# Changing a minibinder against a methyltransferase domain-containing protein

The target is a methyltransferase domain-containing protein from Gammaproteobacteria.

Target sequence: EARWNPSTSMQFARLRQRPVVELLDHIELCCPERIYDLGCGTGIATELLARRWPLAELHGVDSSVEMLEEAARLPIKASWERANLRHWCAERPASLLFAVAVLHFLEDHGKLLPRLLGQLAPGGCLAAHM

Starting binder sequence: MKKLKIKKLKSKNLEIEIEEDYYIVKGKKKINLLLIFDENFPIEIIEEFVEAYDEFVKEKEEAEQ

The predicted pose of the binder on its target:
Amino acid sequence: EARWNPSTSMQFARLRQRPVVELLDHIELCCPERIYDLGCGTGIATELLARRWPLAELHGVDSSVEMLEEAARLPIKASWERANLRHWCAERPASLLFAVAVLHFLEDHGKLLPRLLGQLAPGGCLAAHM
Amino acid sequence: MKKLKIKKLKSKNLEIEIEEDYYIVKGKKKINLLLIFDENFPIEIIEEFVEAYDEFVKEKEEAEQ
């Protein structure tokens, strides 16, 4: 199974991507159909998700138009959505909700977690690194 | 001292793995949950996530009866 290779040309980016890689390494889904990258920013994690699951319907969600404009320049097939994650809901059930460095900034975790879990398709996964 | 508090945090719906640099919380039931917390992450927030997951599982199981 292919793993993150520290000898790649992106050695400086490795330190900034470490939480993303750590989370990805623990996700055991084979072929998620629909993925939402919550708090995607400029799409660093979104690009890794696209490489890991190239057939998935991939969505990046972030509150910053500026971040999404930068993400949209990436050479990947993804939909980019501006939304406030405090109130966001997936339009269609998710196979994977992926969130790095974002959920702990959202207050009222007793309501946030059930709302996100309720949006999972059968067999889906909410994966977060904080 | 924090690792001791994490070891006392129990749920029948979750499995908690303690590593050197982080904690991994995994759901045991049909609902797939994977949470990784940095070793320095506030335990109070970890507790909030565990409690919210447990309540969600309870409500889901009751609704399916």

All structures and outcomes described here are computed predictions, not laboratory measurements.

## L34 to R and I36 to V

With the starting binder as the baseline, changing L to R at position 34 and I to V at position 36 is predicted to be severely damaging. Both positions lie on the binder's third strand, which pairs with a target strand. Binder L34 rests against target L23, H26, I27 and A127, whereas arginine gives up this packing and forms a salt bridge with target E28. Valine keeps target L23 but loses H26 and H129. Each position also loses backbone hydrogen bonding, suggesting that well-fitted nonpolar side chains support the pairing.

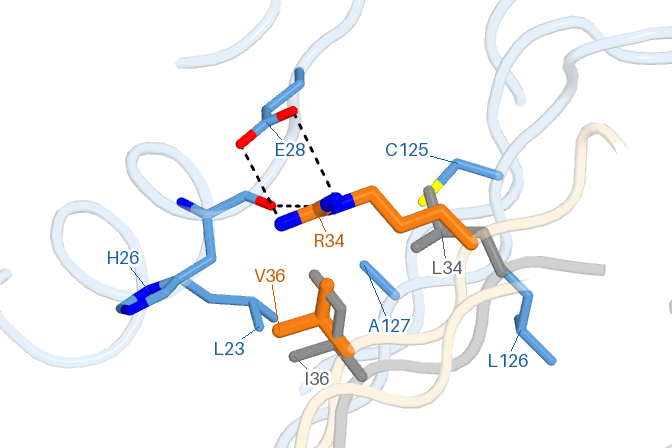
L34 to R and I36 to V near target L23, H26 and E28, with the old binder overlaid on the new pose (old side chains gray, new orange, target residues blue). Here and below, any dashes link polar atoms that lie close in one sampled model; the description keeps to bonds found in a majority of the models.

## I36 to Y and F37 to V

The mutant with I to Y at position 36 and F to V at position 37 is computed to be unfavorable. Tyrosine adds a hydrogen bond to target E22, but binder Y22 loses target H26. Valine only grazes target M130, which phenylalanine covers. The lost packing may outweigh the new bond.

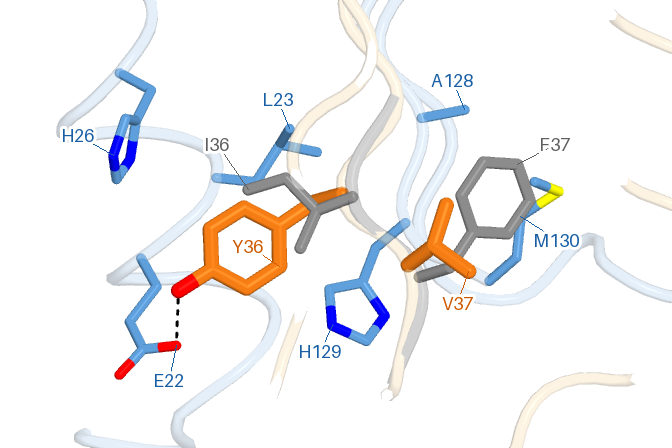
I36 to Y and F37 to V beside target E22, H26 and M130.

## L34 to W and I36 to Q

Changing L to W at position 34 and I to Q at position 36 is predicted to be damaging. The strands stay paired and glutamine hydrogen-bonds to target H129. However, position 34 loses target I27, and binder positions 22, 24 and 36 lose target H26, a plausible cost.

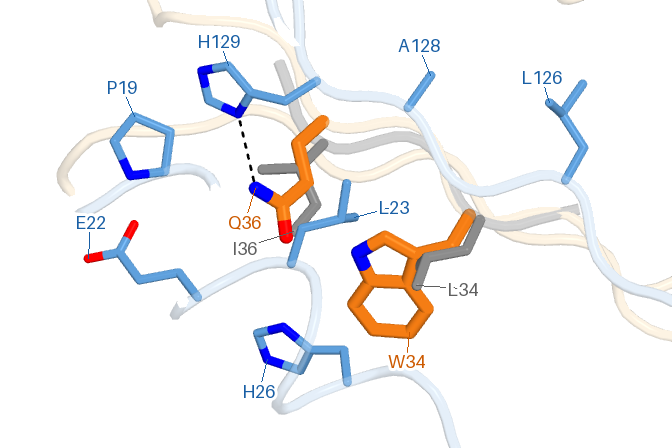
L34 to W and I36 to Q near target L23, H26 and H129.

## N32 to Y and E48 to H

Together, N to Y at position 32 and E to H at position 48 are computed to be unfavorable. In the loop before the binder's third strand, N32 hydrogen-bonds to the backbone of target G123 and G124. On the second helix, binder E48 hydrogen-bonds to target H109. The replacements keep none of these bonds, so either could be responsible.

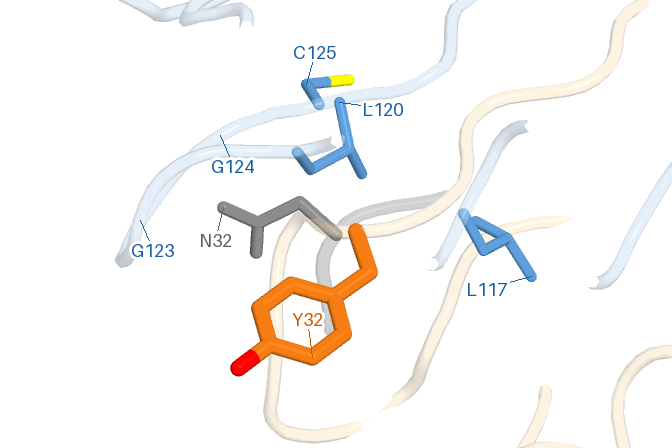
N32 to Y beside target G123, G124 and C125.

## N32 to P and F56 to Y

Changing N to P at position 32 and F to Y at position 56 is predicted to be tolerated. Proline lacks asparagine's hydrogen-bonding side chain but still fits against target G124 and C125. On the second helix, tyrosine loses target G118 while retaining P114 and L117, which apparently suffices. The baseline stays.

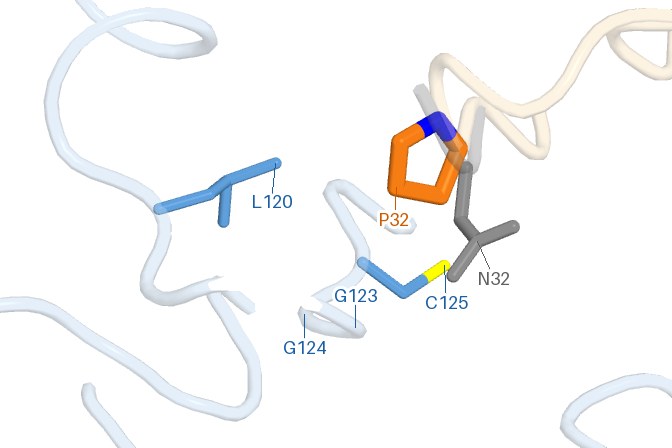
N32 to P beside target G124 and C125.

## M1 to N and D38 to E

The combination of M to N at position 1 and D to E at position 38 is predicted to be advantageous and becomes the baseline. Position 1 has no stable target contact in either form. On the third strand, glutamate keeps the backbone bond to target M130 and also reaches H129. Its extra length may explain the gain, although neither change is tested alone.

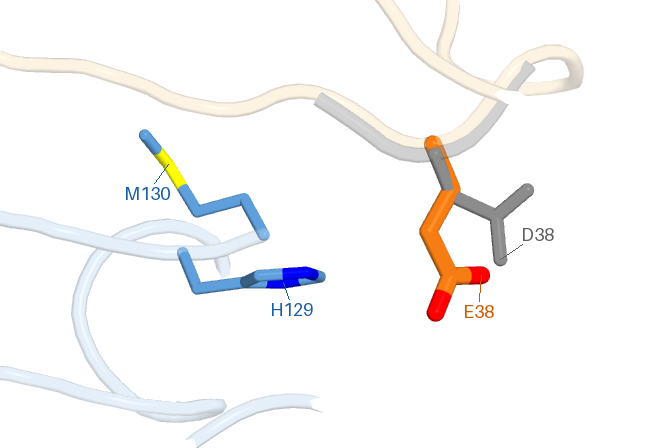
D38 to E beside target H129 and M130.

## N32 to D and E38 to A

Changing N to D at position 32 and E to A at position 38 is computed to be neutral. Aspartate retains only the backbone bond to target L126, and alanine loses target H129. Binder L33 gains target L113, perhaps compensating. Neither change is kept.

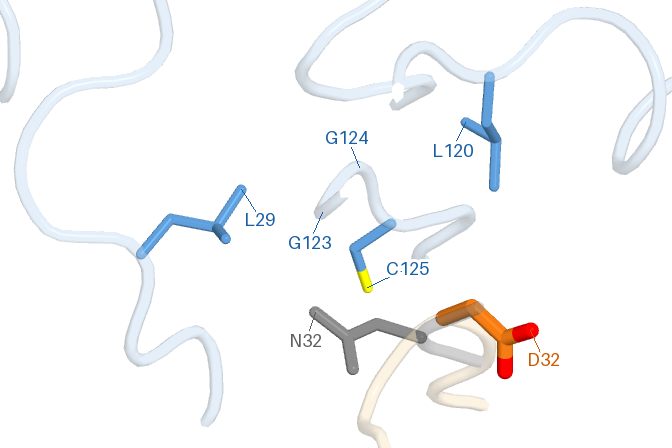
N32 to D near target G123, G124 and C125.

## I31 to S and N32 to D

The mutant with I to S at position 31 and N to D at position 32 is computed to be favorable and becomes the baseline. Loop position 31 only brushes the target in either form, while aspartate loses target G123, G124 and C125. The contacts do not explain the improvement.

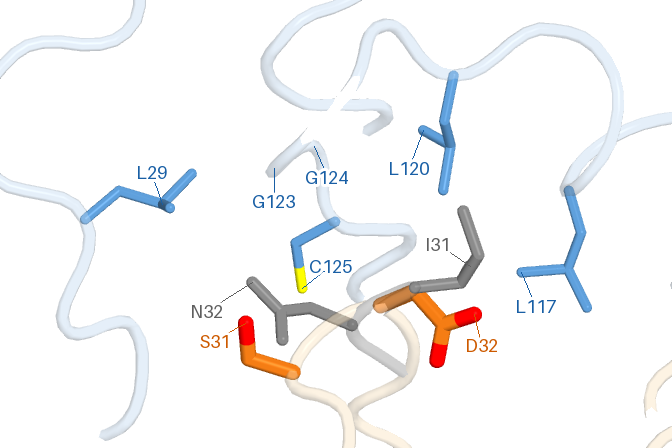
I31 to S and N32 to D near target L120, G124 and C125.

## L34 to K and F37 to H

Changing L to K at position 34 and F to H at position 37 is predicted to be severely damaging. The mutant cannot be placed reliably on the target. Charged or polar groups probably suit neither the patch around target L23 and I27 nor the nonpolar side chain of target M130.

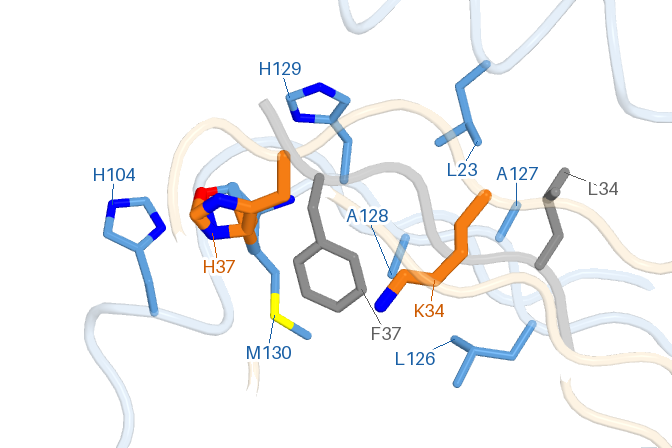
L34 to K and F37 to H with target L23, A127 and M130.

## K26 to R and F56 to Y

The pair K to R at position 26 and F to Y at position 56 is predicted to be tolerated, leaving the baseline in place. Arginine, on the second strand, gains a hydrogen bond to the backbone of target H26 without evident benefit. Tyrosine meets target P114 and L117 just as phenylalanine does.

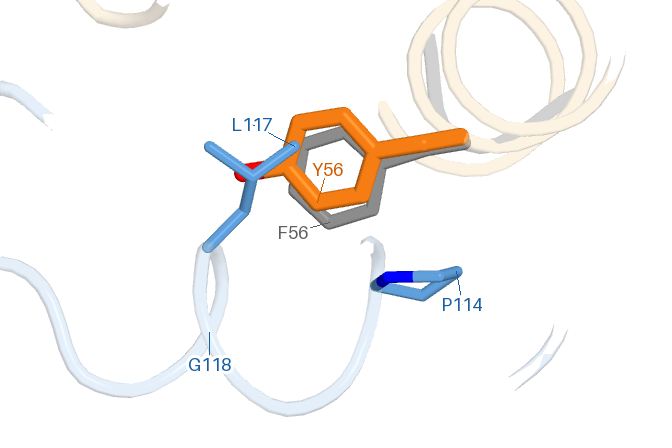
F56 to Y beside target P114, L117 and G118.

## I45 to L and F56 to Y

Changing I to L at position 45 and F to Y at position 56 is computed to be neutral, and neither is kept. Both helix changes are conservative: position 45 still skims target H109, and the ring at 56 keeps its partners.

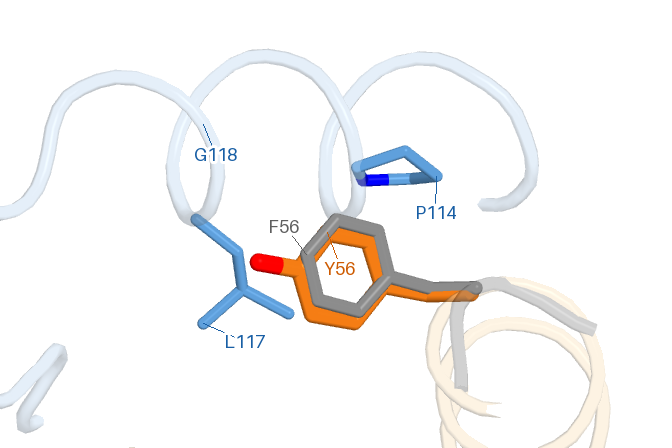
F56 to Y near target P114 and L117.

## I45 to L and Y53 to L

Combining I to L at position 45 with Y to L at position 53 is computed to be strongly unfavorable. Position 53 trades target L117 for L113. Along the same helix, binder positions 45 and 48 lose target H109, and binder A52 loses target L113. Since leucine at 45 is tolerated in the preceding mutant, the likelier cause is removing Y53, which may help seat the helix.

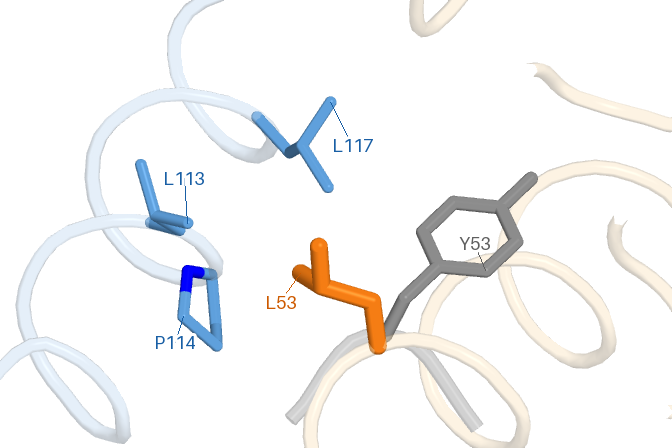
Y53 to L beside target L113, P114 and L117.

## D32 to P and F56 to Y

Changing D to P at position 32 and F to Y at position 56 is predicted to be damaging. Proline keeps the backbone bond to target L126 and adds L117, while tyrosine preserves its position's contacts, so no cause is apparent. The same residues are tolerated in the starting binder, but here the baseline differs.

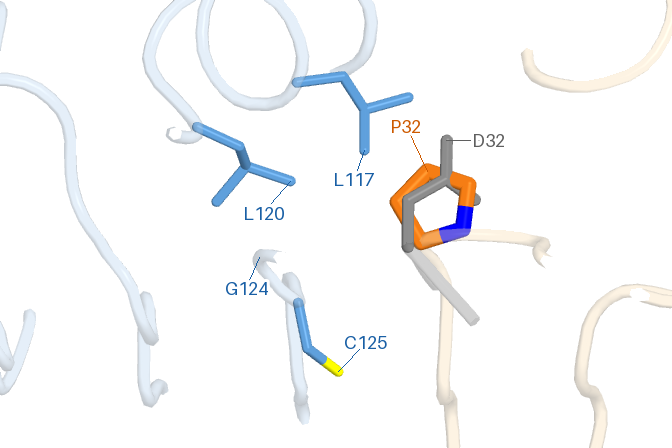
D32 to P near target L117, G124 and C125.

## I36 to W and F49 to W

The mutant with I to W at position 36 and F to W at position 49 is predicted to be severely damaging. No dependable bound arrangement emerges. In the baseline, binder I36 lies against target L23, H26 and H129, and helix residue F49 against target H109, L113 and M130. Tryptophan may be too bulky at either site.

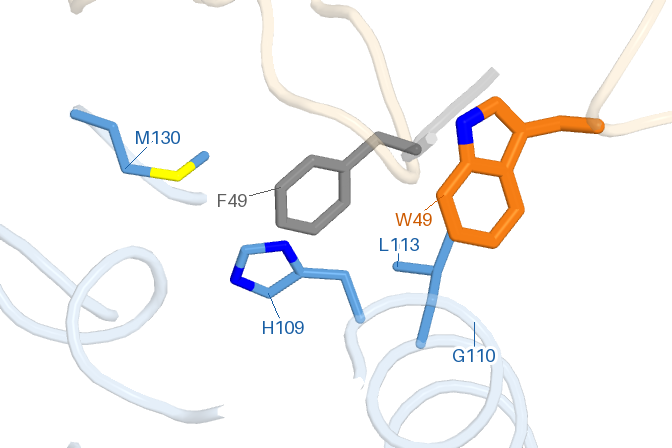
F49 to W, overlaid on the baseline pose, near target H109, L113 and M130.

## I36 to M and F41 to L

Changing I to M at position 36 and F to L at position 41 is predicted to be tolerated, and the baseline stays. Flexible, nonpolar methionine keeps isoleucine's contacts and adds target E22. In the loop after the strand, leucine reproduces phenylalanine's contacts with target H104 and M130.

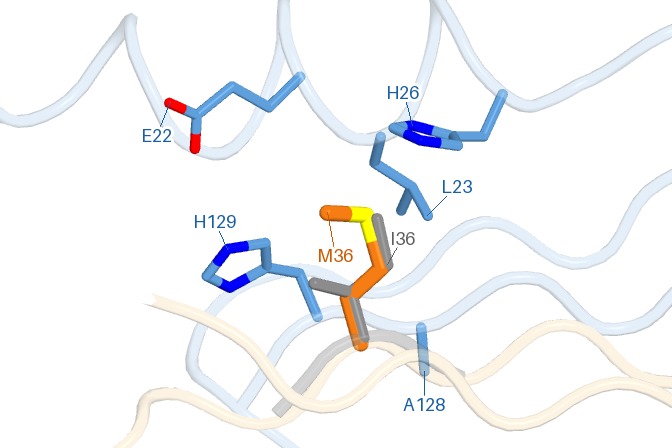
I36 to M beside target E22, L23, H26 and H129.

## E38 to K and F41 to D

Together, E to K at position 38 and F to D at position 41 are computed to be neutral and are not kept. Packing against target H104, H129 and M130 fades, and position 38 loses its backbone bond. Relief of repulsion between binder E38 and target E22 may compensate, as may a new contact between binder I45 and target H104.

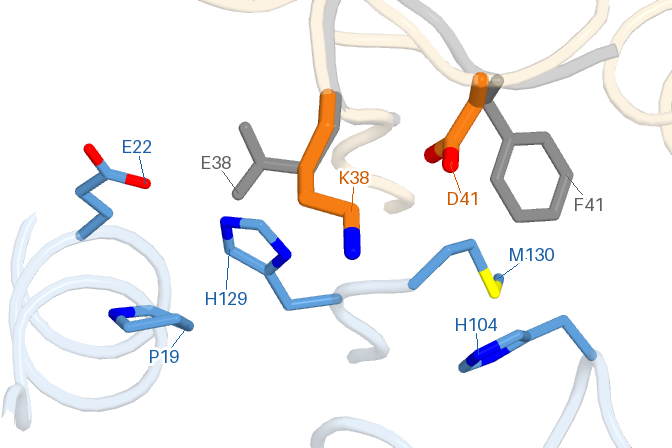
E38 to K and F41 to D near target E22, H104, H129 and M130.

## K7 to R and F41 to T

Changing K to R at position 7 and F to T at position 41 is predicted to be tolerated, without replacing the baseline. Position 7, on the first helix, makes no lasting target contact. Threonine exchanges phenylalanine's packing for a hydrogen bond to the backbone of target M130, again suggesting that position 41 needs no ring.

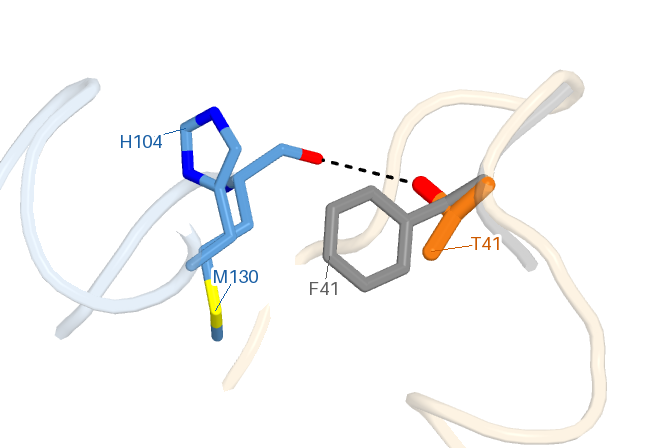
F41 to T beside target H104 and M130.

## The resulting design

The best design overall carries M to N at position 1, I to S at position 31, N to D at position 32 and D to E at position 38. It is computed to be favorable relative to the start, with a confidently predicted interface.

Final binder sequence: NKKLKIKKLKSKNLEIEIEEDYYIVKGKKKSDLLLIFEENFPIEIIEEFVEAYDEFVKEKEEAEQ

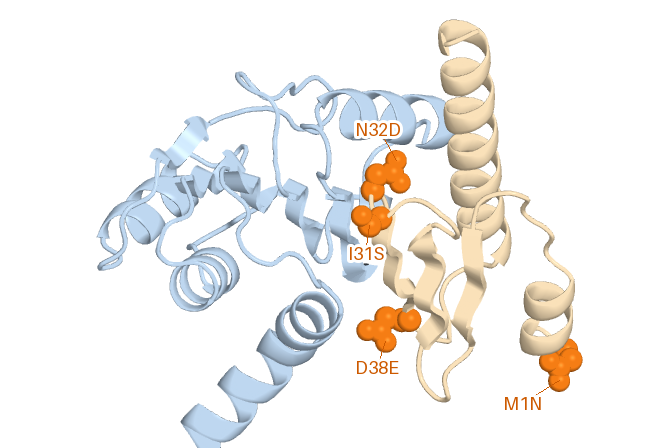
The final complex, with the target pale blue, the binder pale orange and the changed side chains as orange spheres.

## What the predictions favor

The predictions favor a binder strand paired with target L126 through M130. Its core is nonpolar: leucine at 34 and isoleucine or methionine at 36 face target L23 and H26, while phenylalanine at 37 covers target M130. Alongside, the binder helix presents aromatic F49, Y53 and F56 to the surface around target L113 and L117, and E48 to target H109.

Binder position 41 accepts varied side chains, and 56 usually accepts tyrosine. S31, D32 and E38 belong to favorable pairs, though their individual contributions are unresolved. Judging from paired changes, the things to avoid are positive charge at 34, tryptophan at 34, 36 or 49, and smaller side chains at 37 or 53. A new hydrogen bond or salt bridge is not expected to repay lost packing in the core.